Scientist: The target is a bacterial DNA polymerase, possibly just one domain of it, and the binder is a 65-residue minibinder.

Target sequence: MESINIDIESFSSVDLSKCGVYRYASSPDFDILLFGYSVDGGDVHVVDLCQGEEIPADIVAALSDDSVIKWSYNNNFERVSLSNYFGTWFEPGNWRCTMVWAAYLGLPRSLEDVGAVLGLEKQKLSEGKDLIRYFCVPCKPTKANGGRTRNLPGHDREKWERFKAYTGTADAVCIKLREGIRSGILSGG

Starting binder: QNYGYKYNDYKLQIVIKLLVKMYKKKGFSPEETIERTIKSLQEAGLKYEDIKEKVVVKTKQIYGL

Computed backbone of the complex, before any changes:
């Protein structure tokens, strides 16, 4: 195992854009919902943490292994969030940010726009914004929803299956971006 | 789901620590944490005899027992 690409989906009642990732991930209600990964650019796996699936021990071991490179699109988000999830601090040394490489090559910053530039299926990526808002951000309590402030998979199973598919697609975009960057760099580009 | 990851003693202690801390944070009892940690390591291809005492010792340490 040389590298892992990682993409997570999470919930927090803390506003990420206002408070930053440290406070977001430190919230008592912080929860990682989906853990997407690919070993050495291989097949994408999505672990449904909400349904009691677990991250394989080999993958957990690799998160703290300095000989394994951890790739993600916004790497500081994954590193800080997973540090909170495991109750330990992951040092930044072998964590790499695919978004920084995209900026170096003059590509767009958003994952949706990078996917469009690379010719990937844009329909699944655009749907992701609505699914993130539904599962990852607090909802308003109403009489109709029994006063809940958070939507769970059981509240809409069809949306949940689409959200898992979105997570797998987002990981595939990050892998293709990294492969394109590595191929161009290695070939003298 | 075994990805061919190779464990030495140092790496095994780290992954045990990570799993035990995560299960404790989720609110599992020491007994449940031991059971789940051993199961996860067995699914990664490690033998019960090689991991049981290490998991029990680390779990007691982290739980303060």
């Amino acid at each position: 195992m040389e590298s892992i690409n990682i993409d997570i989906e999470s919930f927090s009642s803390v506003d990420l854009s206002k408070c930053g990732v440290y406070r977001y991930a430190s919230s008592p209600d912080f929860d990682i919902l989906l853990f997407g990964y690919s070993v050495d650019g291989g097949d994408v796996h999505v672990v449904d943490l909400c349904q009691g699936e677990e991250i394989p021990a080999d993958i957990v071991a690799a998160l703290s292994d300095d000989s394994v490179i951890k790739w993600s699109y916004n790497n500081n988000f994954e590193r800080v969030s997973l540090s909170n999830y495991f109750g330990t601090w992951f040092e930044p040394g072998n964590w790499r940010c695919t978004m920084v490489w995209a900026a170096y090559l003059g590509l767009p910053r958003s994952l949706e726009d990078v996917g469009a530039v690379l010719g990937l299926e844009k329909q699944k990526l655009s749907e992701g914004k609505d699914l993130i808002r539904y599962f990852c951000v607090p909802c308003k309590p109403t009489k109709a929803n029994g006063g809940r402030t958070r939507n769970l998979p059981g509240h809409d199973r069809e949306k949940w299956e689409r959200f898992k598919a979105y997570t797998g697609t987002a990981d595939a975009v990050c892998i293709k971006l990294r492969e394109g960057i590595r191929s161009g760099i290695l070939s003298g580009g | 789901q075994n990805y061919g990851y190779k464990y030495n003693d140092y790496k095994l202690q780290i992954v045990i620590k990570l799993l035990v801390k995560m299960y404790k944070k989720k609110g599992f009892s020491p007994e449940e944490t031991i059971e789940r940690t051993i199961k996860s390591l067995q699914e990664a291809g490690l033998k019960y005899e090689d991991i049981k005492e290490k998991v029990v010792v680390k779990t007691k340490q982290i739980y303060g027992l």

What does the site look like?

Colleague: It centers on the target's helical stretch from A57 to A62, with the acidic E54, D58 and D65 in and around it. Target strand residues Y37 and V39 and the aromatic pair Y85 and F86 extend the surface. All structures here are computed, and each replacement's effect is inferred from a predicted interface rather than measured. Each variant is compared with the baseline, the best design so far.

Scientist: In the binder's opening loop, Y7 rests against target A61 and hydrogen-bonds to the D58 side chain and the backbone of A57 and D58. What does Y7F do?

Colleague: It is predicted to bind much more tightly and becomes the baseline. F7 lies against target D58 and A61 without those hydrogen bonds. Perhaps they do not repay the cost of stripping water from the tyrosine hydroxyl.

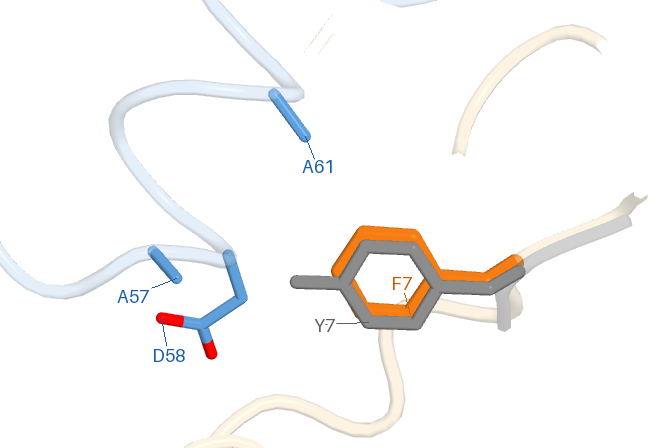
Y7F near target A57, D58 and A61, with the old side chain gray, the new one orange and target residues blue. Here and below, any dashes link polar atoms that lie close in one sampled model; the text goes by what most predictions agree on, which may be fewer bonds.

Scientist: Binder K11, in helix 1, forms a salt bridge with target D65. How does K11E fare?

Colleague: Predicted affinity falls sharply, so K11 stays. The variant cannot be placed reliably on the target. Reversing the charge probably turns attraction to D65 into repulsion.

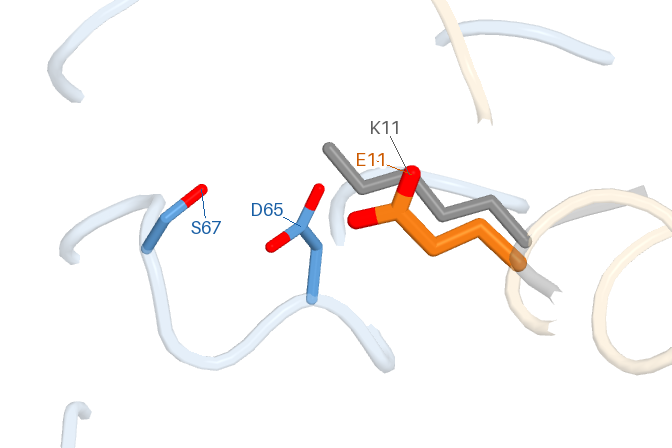
K11E laid onto the baseline pose, with target D65 and S67.

Scientist: S40, in the binder's helix 2, only grazes target A57. What about S40N?

Colleague: This replacement is predicted to stabilize the complex and is carried forward. N40 hydrogen-bonds to target E54 and the backbone of I55 and A57, and sits against P56 and A57. Binder L41 now meets A57 too. The longer amide seems to reach polar groups that serine cannot.

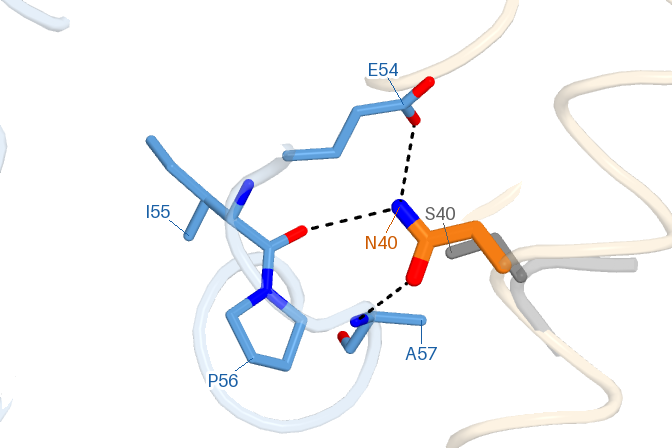
S40N beside target E54, I55, P56 and A57.

Scientist: Back in helix 1, binder Y23 leans on target E54 and hydrogen-bonds to it. What happens with Y23M?

Colleague: The variant is predicted to bind far more weakly, and Y23 remains. M23 hardly reaches E54. Methionine offers the carboxylate neither a hydrogen-bond donor nor a broad ring, and either loss could matter.

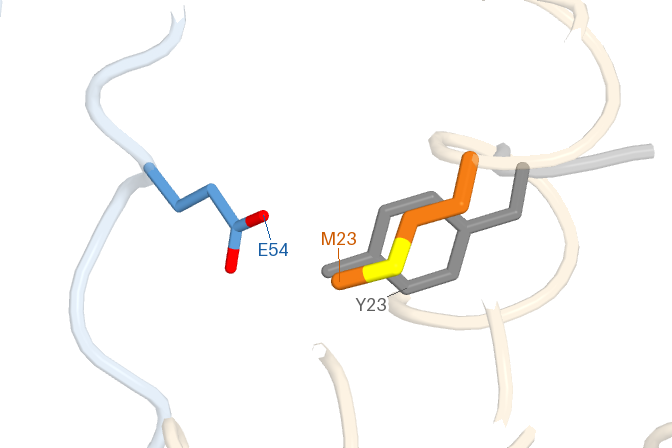
Y23M next to target E54.

Scientist: Binder K25, in the same helix, hydrogen-bonds to the side chain and backbone of target N84. And K25R?

Colleague: Predicted affinity is about the same, so the baseline keeps K25. R25 retains only the backbone bond. Elsewhere, binder Y3 gains contact with target M1 and loses its backbone hydrogen bond to D58. Either long, basic side chain appears adequate here.

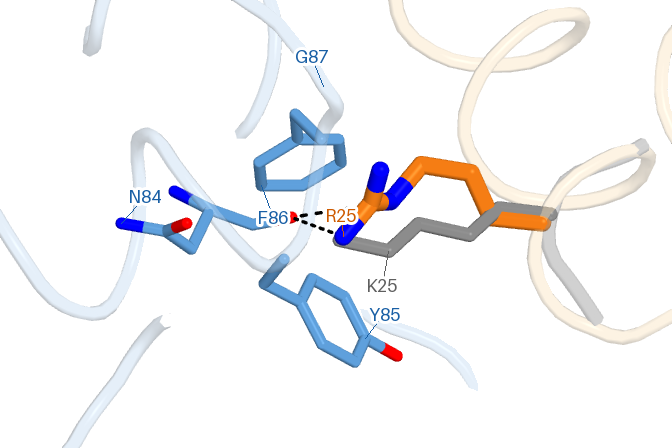
K25R with target N84, Y85, F86 and G87.

Scientist: Binder M22, also in helix 1, nestles against target Y85 and F86. What is the prediction for M22Y?

Colleague: It is expected to reduce affinity greatly and is dropped. Y22 still touches both rings and hydrogen-bonds to Y85, while binder K26 trades its own hydrogen bond to Y85 for a salt bridge with target D31. A rigid ring may fit less well than flexible methionine and displace K26, despite the new polar contacts.

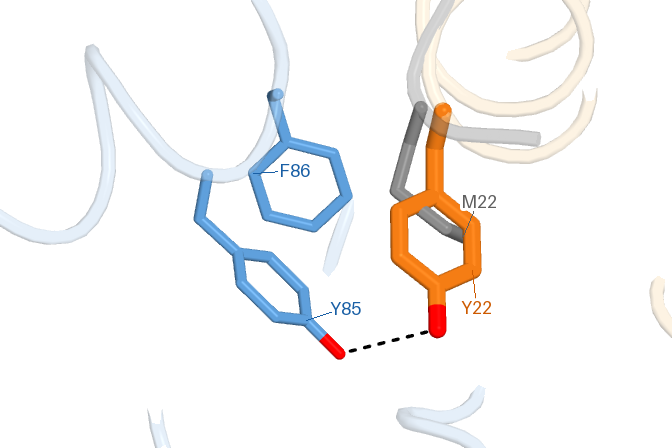
M22Y alongside target Y85 and F86.

Scientist: In the baseline, binder loop residue Y3 touches target Y37, V39 and I59, hydrogen-bonds to H45, and has a backbone hydrogen bond to D58. What does Y3H give?

Colleague: Predicted affinity rises, and H3 joins F7 and N40 in the baseline. It loses the H45 bond, keeps the other contacts, settles against target P56 and D58, and adds hydrogen bonds to Y37 and D58. A compact ring that can both donate and accept hydrogen bonds probably suits this partly polar patch.

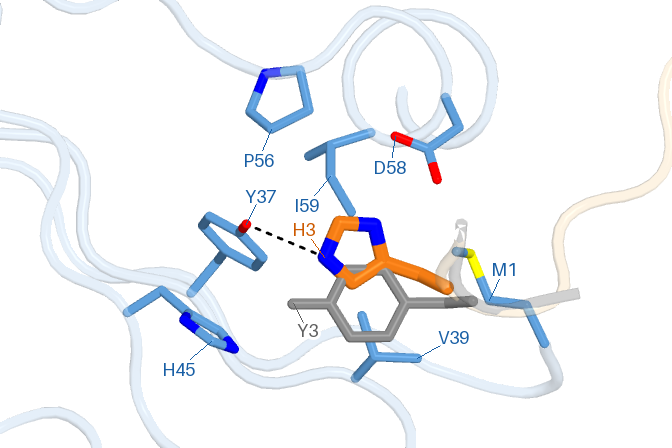
Y3H among target M1, Y37, V39, H45, P56, D58 and I59.

Scientist: Nearby, binder Y5 lies across target M1, D58, A61, A62 and D65, and hydrogen-bonds to D65. How does Y5F compare?

Colleague: It is predicted to bind about as tightly, and Y5 is retained. F5 covers the same residues without the hydrogen bond, which suggests that the hydroxyl brings little net benefit.

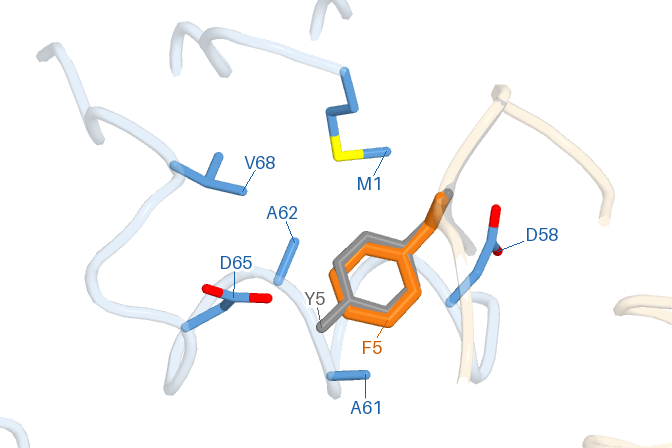
Y5F with target M1, D58, A61, A62, D65 and V68.

Scientist: V15, in the binder's helix 1, sits against target A57, V60 and A61. What comes of V15I?

Colleague: It is predicted to destabilize the complex severely, so V15 stays. I15 meets the same residues, but binder L18 loses contact with target F86, L19 with V60, and N40 with P56. The extra methylene may wedge the helices apart.

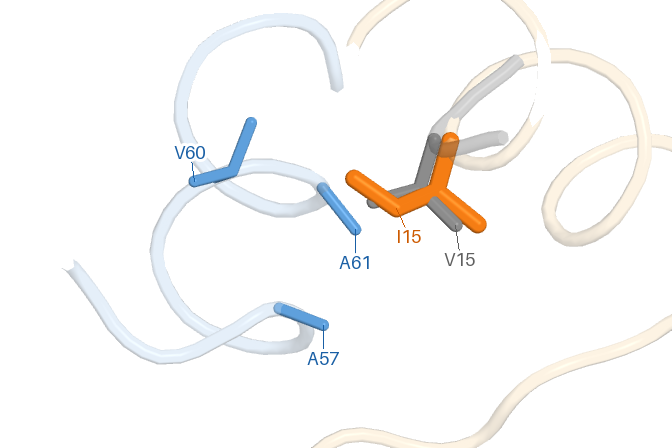
V15I facing target A57, V60 and A61.

Scientist: Binder K6, in the opening loop, has no consistent contact with the target. What about K6E?

Colleague: Little change in affinity is expected, and K6 remains. E6 finds no regular partner either, although binder N40 loses contact with target P56. The charge reversal is probably tolerated because this side chain lies outside the interface.

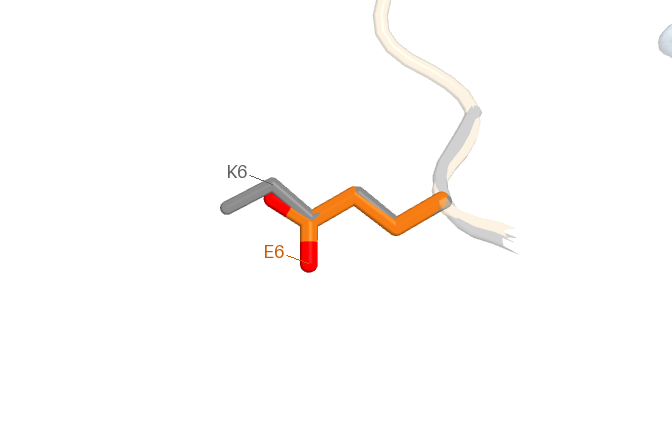
K6E, with no target residue close enough to draw.

Scientist: S29, in the loop between binder helices 1 and 2, also lacks a lasting target contact. How does S29T do?

Colleague: Predicted affinity holds level, leaving the baseline as it is. T29 stays clear of the target too, so exchanging these small hydroxyl-bearing residues presumably leaves the interface alone.

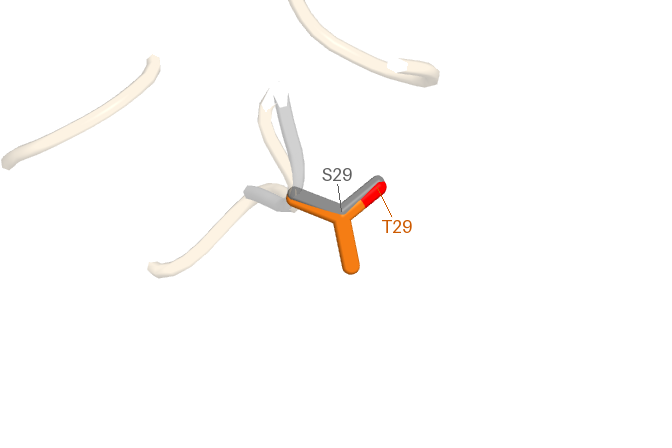
S29T, with no target residue near enough to show.

Scientist: Binder V57 is in helix 3, with no persistent target partner. And V57I?

Colleague: The complex is predicted to be about as stable, and V57 is kept. I57 does not engage the target, and there seems to be room for its added bulk.

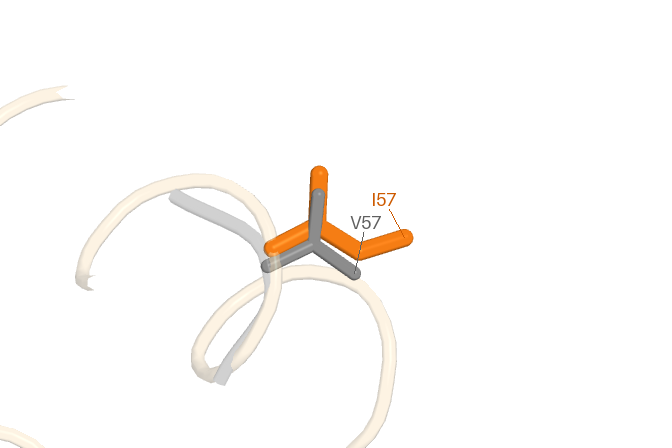
V57I, with no target residue within drawing range.

Scientist: Binder K26, in helix 1, lies along target Y85 and hydrogen-bonds to it. What follows from K26E?

Colleague: Predicted affinity falls steeply, so the lysine stays. No dependable bound arrangement emerges, which leaves the new contacts unknown. Glutamate cannot donate lysine's hydrogen bond, and the acidic target surface may repel it.

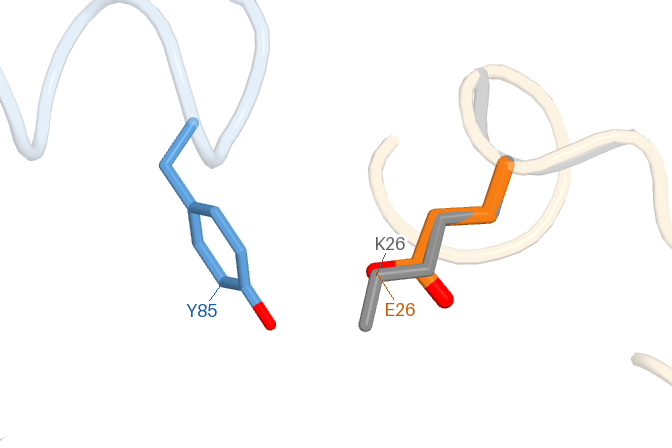
K26E superimposed on the baseline pose, with target Y85.

Scientist: In helix 2, binder N40 currently touches target P56 and A57 and hydrogen-bonds to the backbone of I55 and A57. What does N40L do?

Colleague: It is expected to leave affinity roughly unchanged, and N40 remains. L40 rests against target E54 instead. Binder L18 gains contact with target F90, while binder V15 and L41 lose A57, and A44 loses D58. New nonpolar contact might offset the losses, but the contacts do not clearly explain the tie.

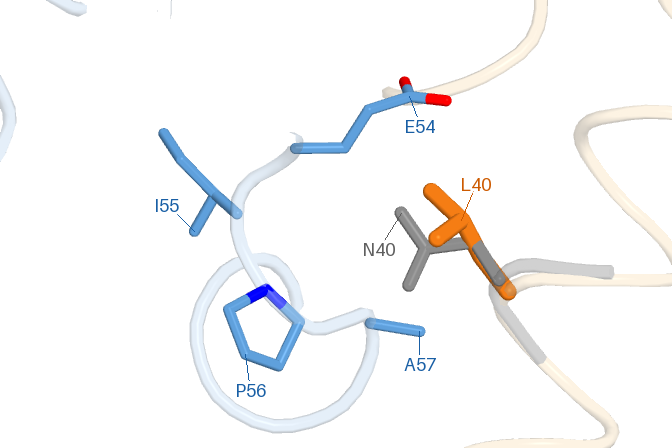
N40L beside target E54, I55, P56 and A57.

Scientist: Binder loop residue Y5 still spans target M1, D58, A61, A62 and D65, with its hydrogen bond to D65. What about Y5I?

Colleague: This variant is predicted to bind much more weakly and is set aside. I5 reaches only M1 and A62. Binder H3 also loses its hydrogen bond and packing with target Y37, and N40 loses contact with P56. Since phenylalanine is tolerated, the flat ring probably matters, both covering this surface and positioning the loop.

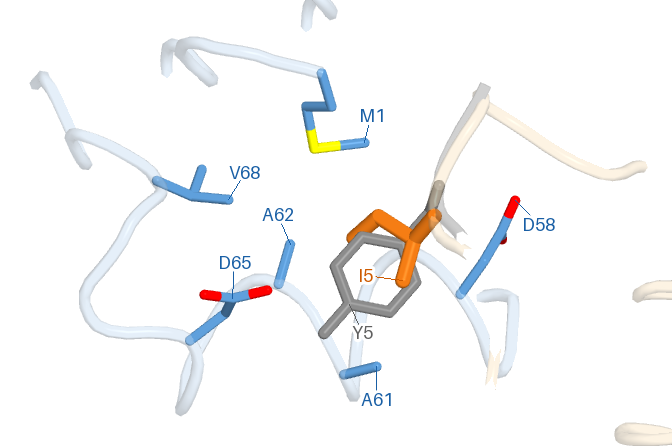
Y5I with target M1, D58, A61, A62, D65 and V68.

Scientist: At binder V15, where helix 1 meets target A57, V60 and A61, how does V15L fare?

Colleague: It is expected to reduce affinity, so valine is retained. L15 keeps those neighbors, but binder N40 loses contact with target P56, and L41 with A57. The predicted penalty is smaller than for isoleucine, yet both suggest a space too tight for anything much larger than valine.

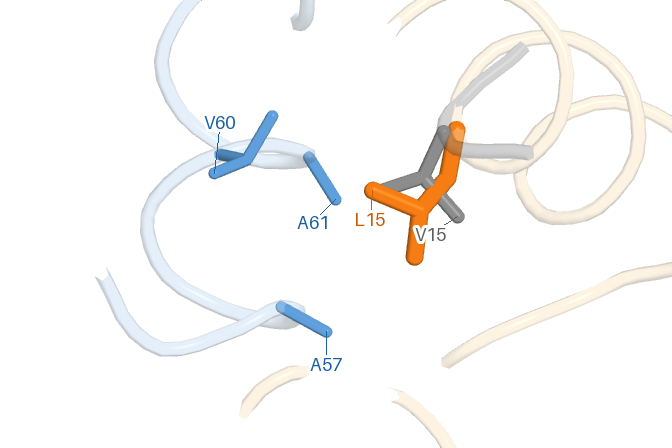
V15L facing target A57, V60 and A61.

Scientist: Which design comes out best overall?

Colleague: The one carrying Y3H/Y7F/S40N. It is predicted to bind far more tightly than the starting binder, and its interface is modelled with confidence.

Final binder: QNHGYKFNDYKLQIVIKLLVKMYKKKGFSPEETIERTIKNLQEAGLKYEDIKEKVVVKTKQIYGL

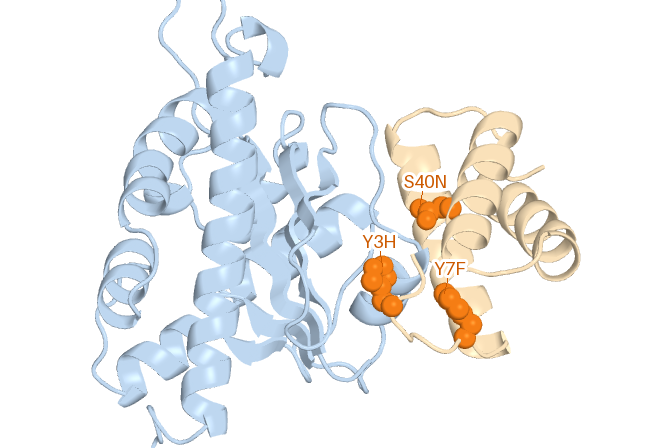
The whole final complex, with the target pale blue, the binder pale orange and the Y3H/Y7F/S40N side chains as orange spheres.

Scientist: So what does this target want from a binder?

Colleague: The predictions favor a row of rings in the binder's opening loop. That means histidine at position 3 to hydrogen-bond with target Y37 and D58, tyrosine or phenylalanine at 5 to cover the surface around A61 and A62, and phenylalanine rather than tyrosine at 7.

Along binder helix 1, they favor a small valine at 15 against the target helix, flexible methionine at 22 against Y85 and F86, and tyrosine at 23 for E54. Lysines at 11 and 26 pair with target D65 and Y85, respectively. At binder position 40, asparagine is preferred to serine and reaches the target backbone, although leucine does about as well through different contacts.

The replacements to avoid, by these predictions, are glutamate at binder positions 11 or 26, extra bulk at 15, tyrosine at 22, and loss of the ring at 5 or 23. Positions 6, 25, 29 and 57 tolerate the replacements tried. An added hydrogen bond is no guarantee of higher predicted affinity, and it seems to help only when the side chain also fits.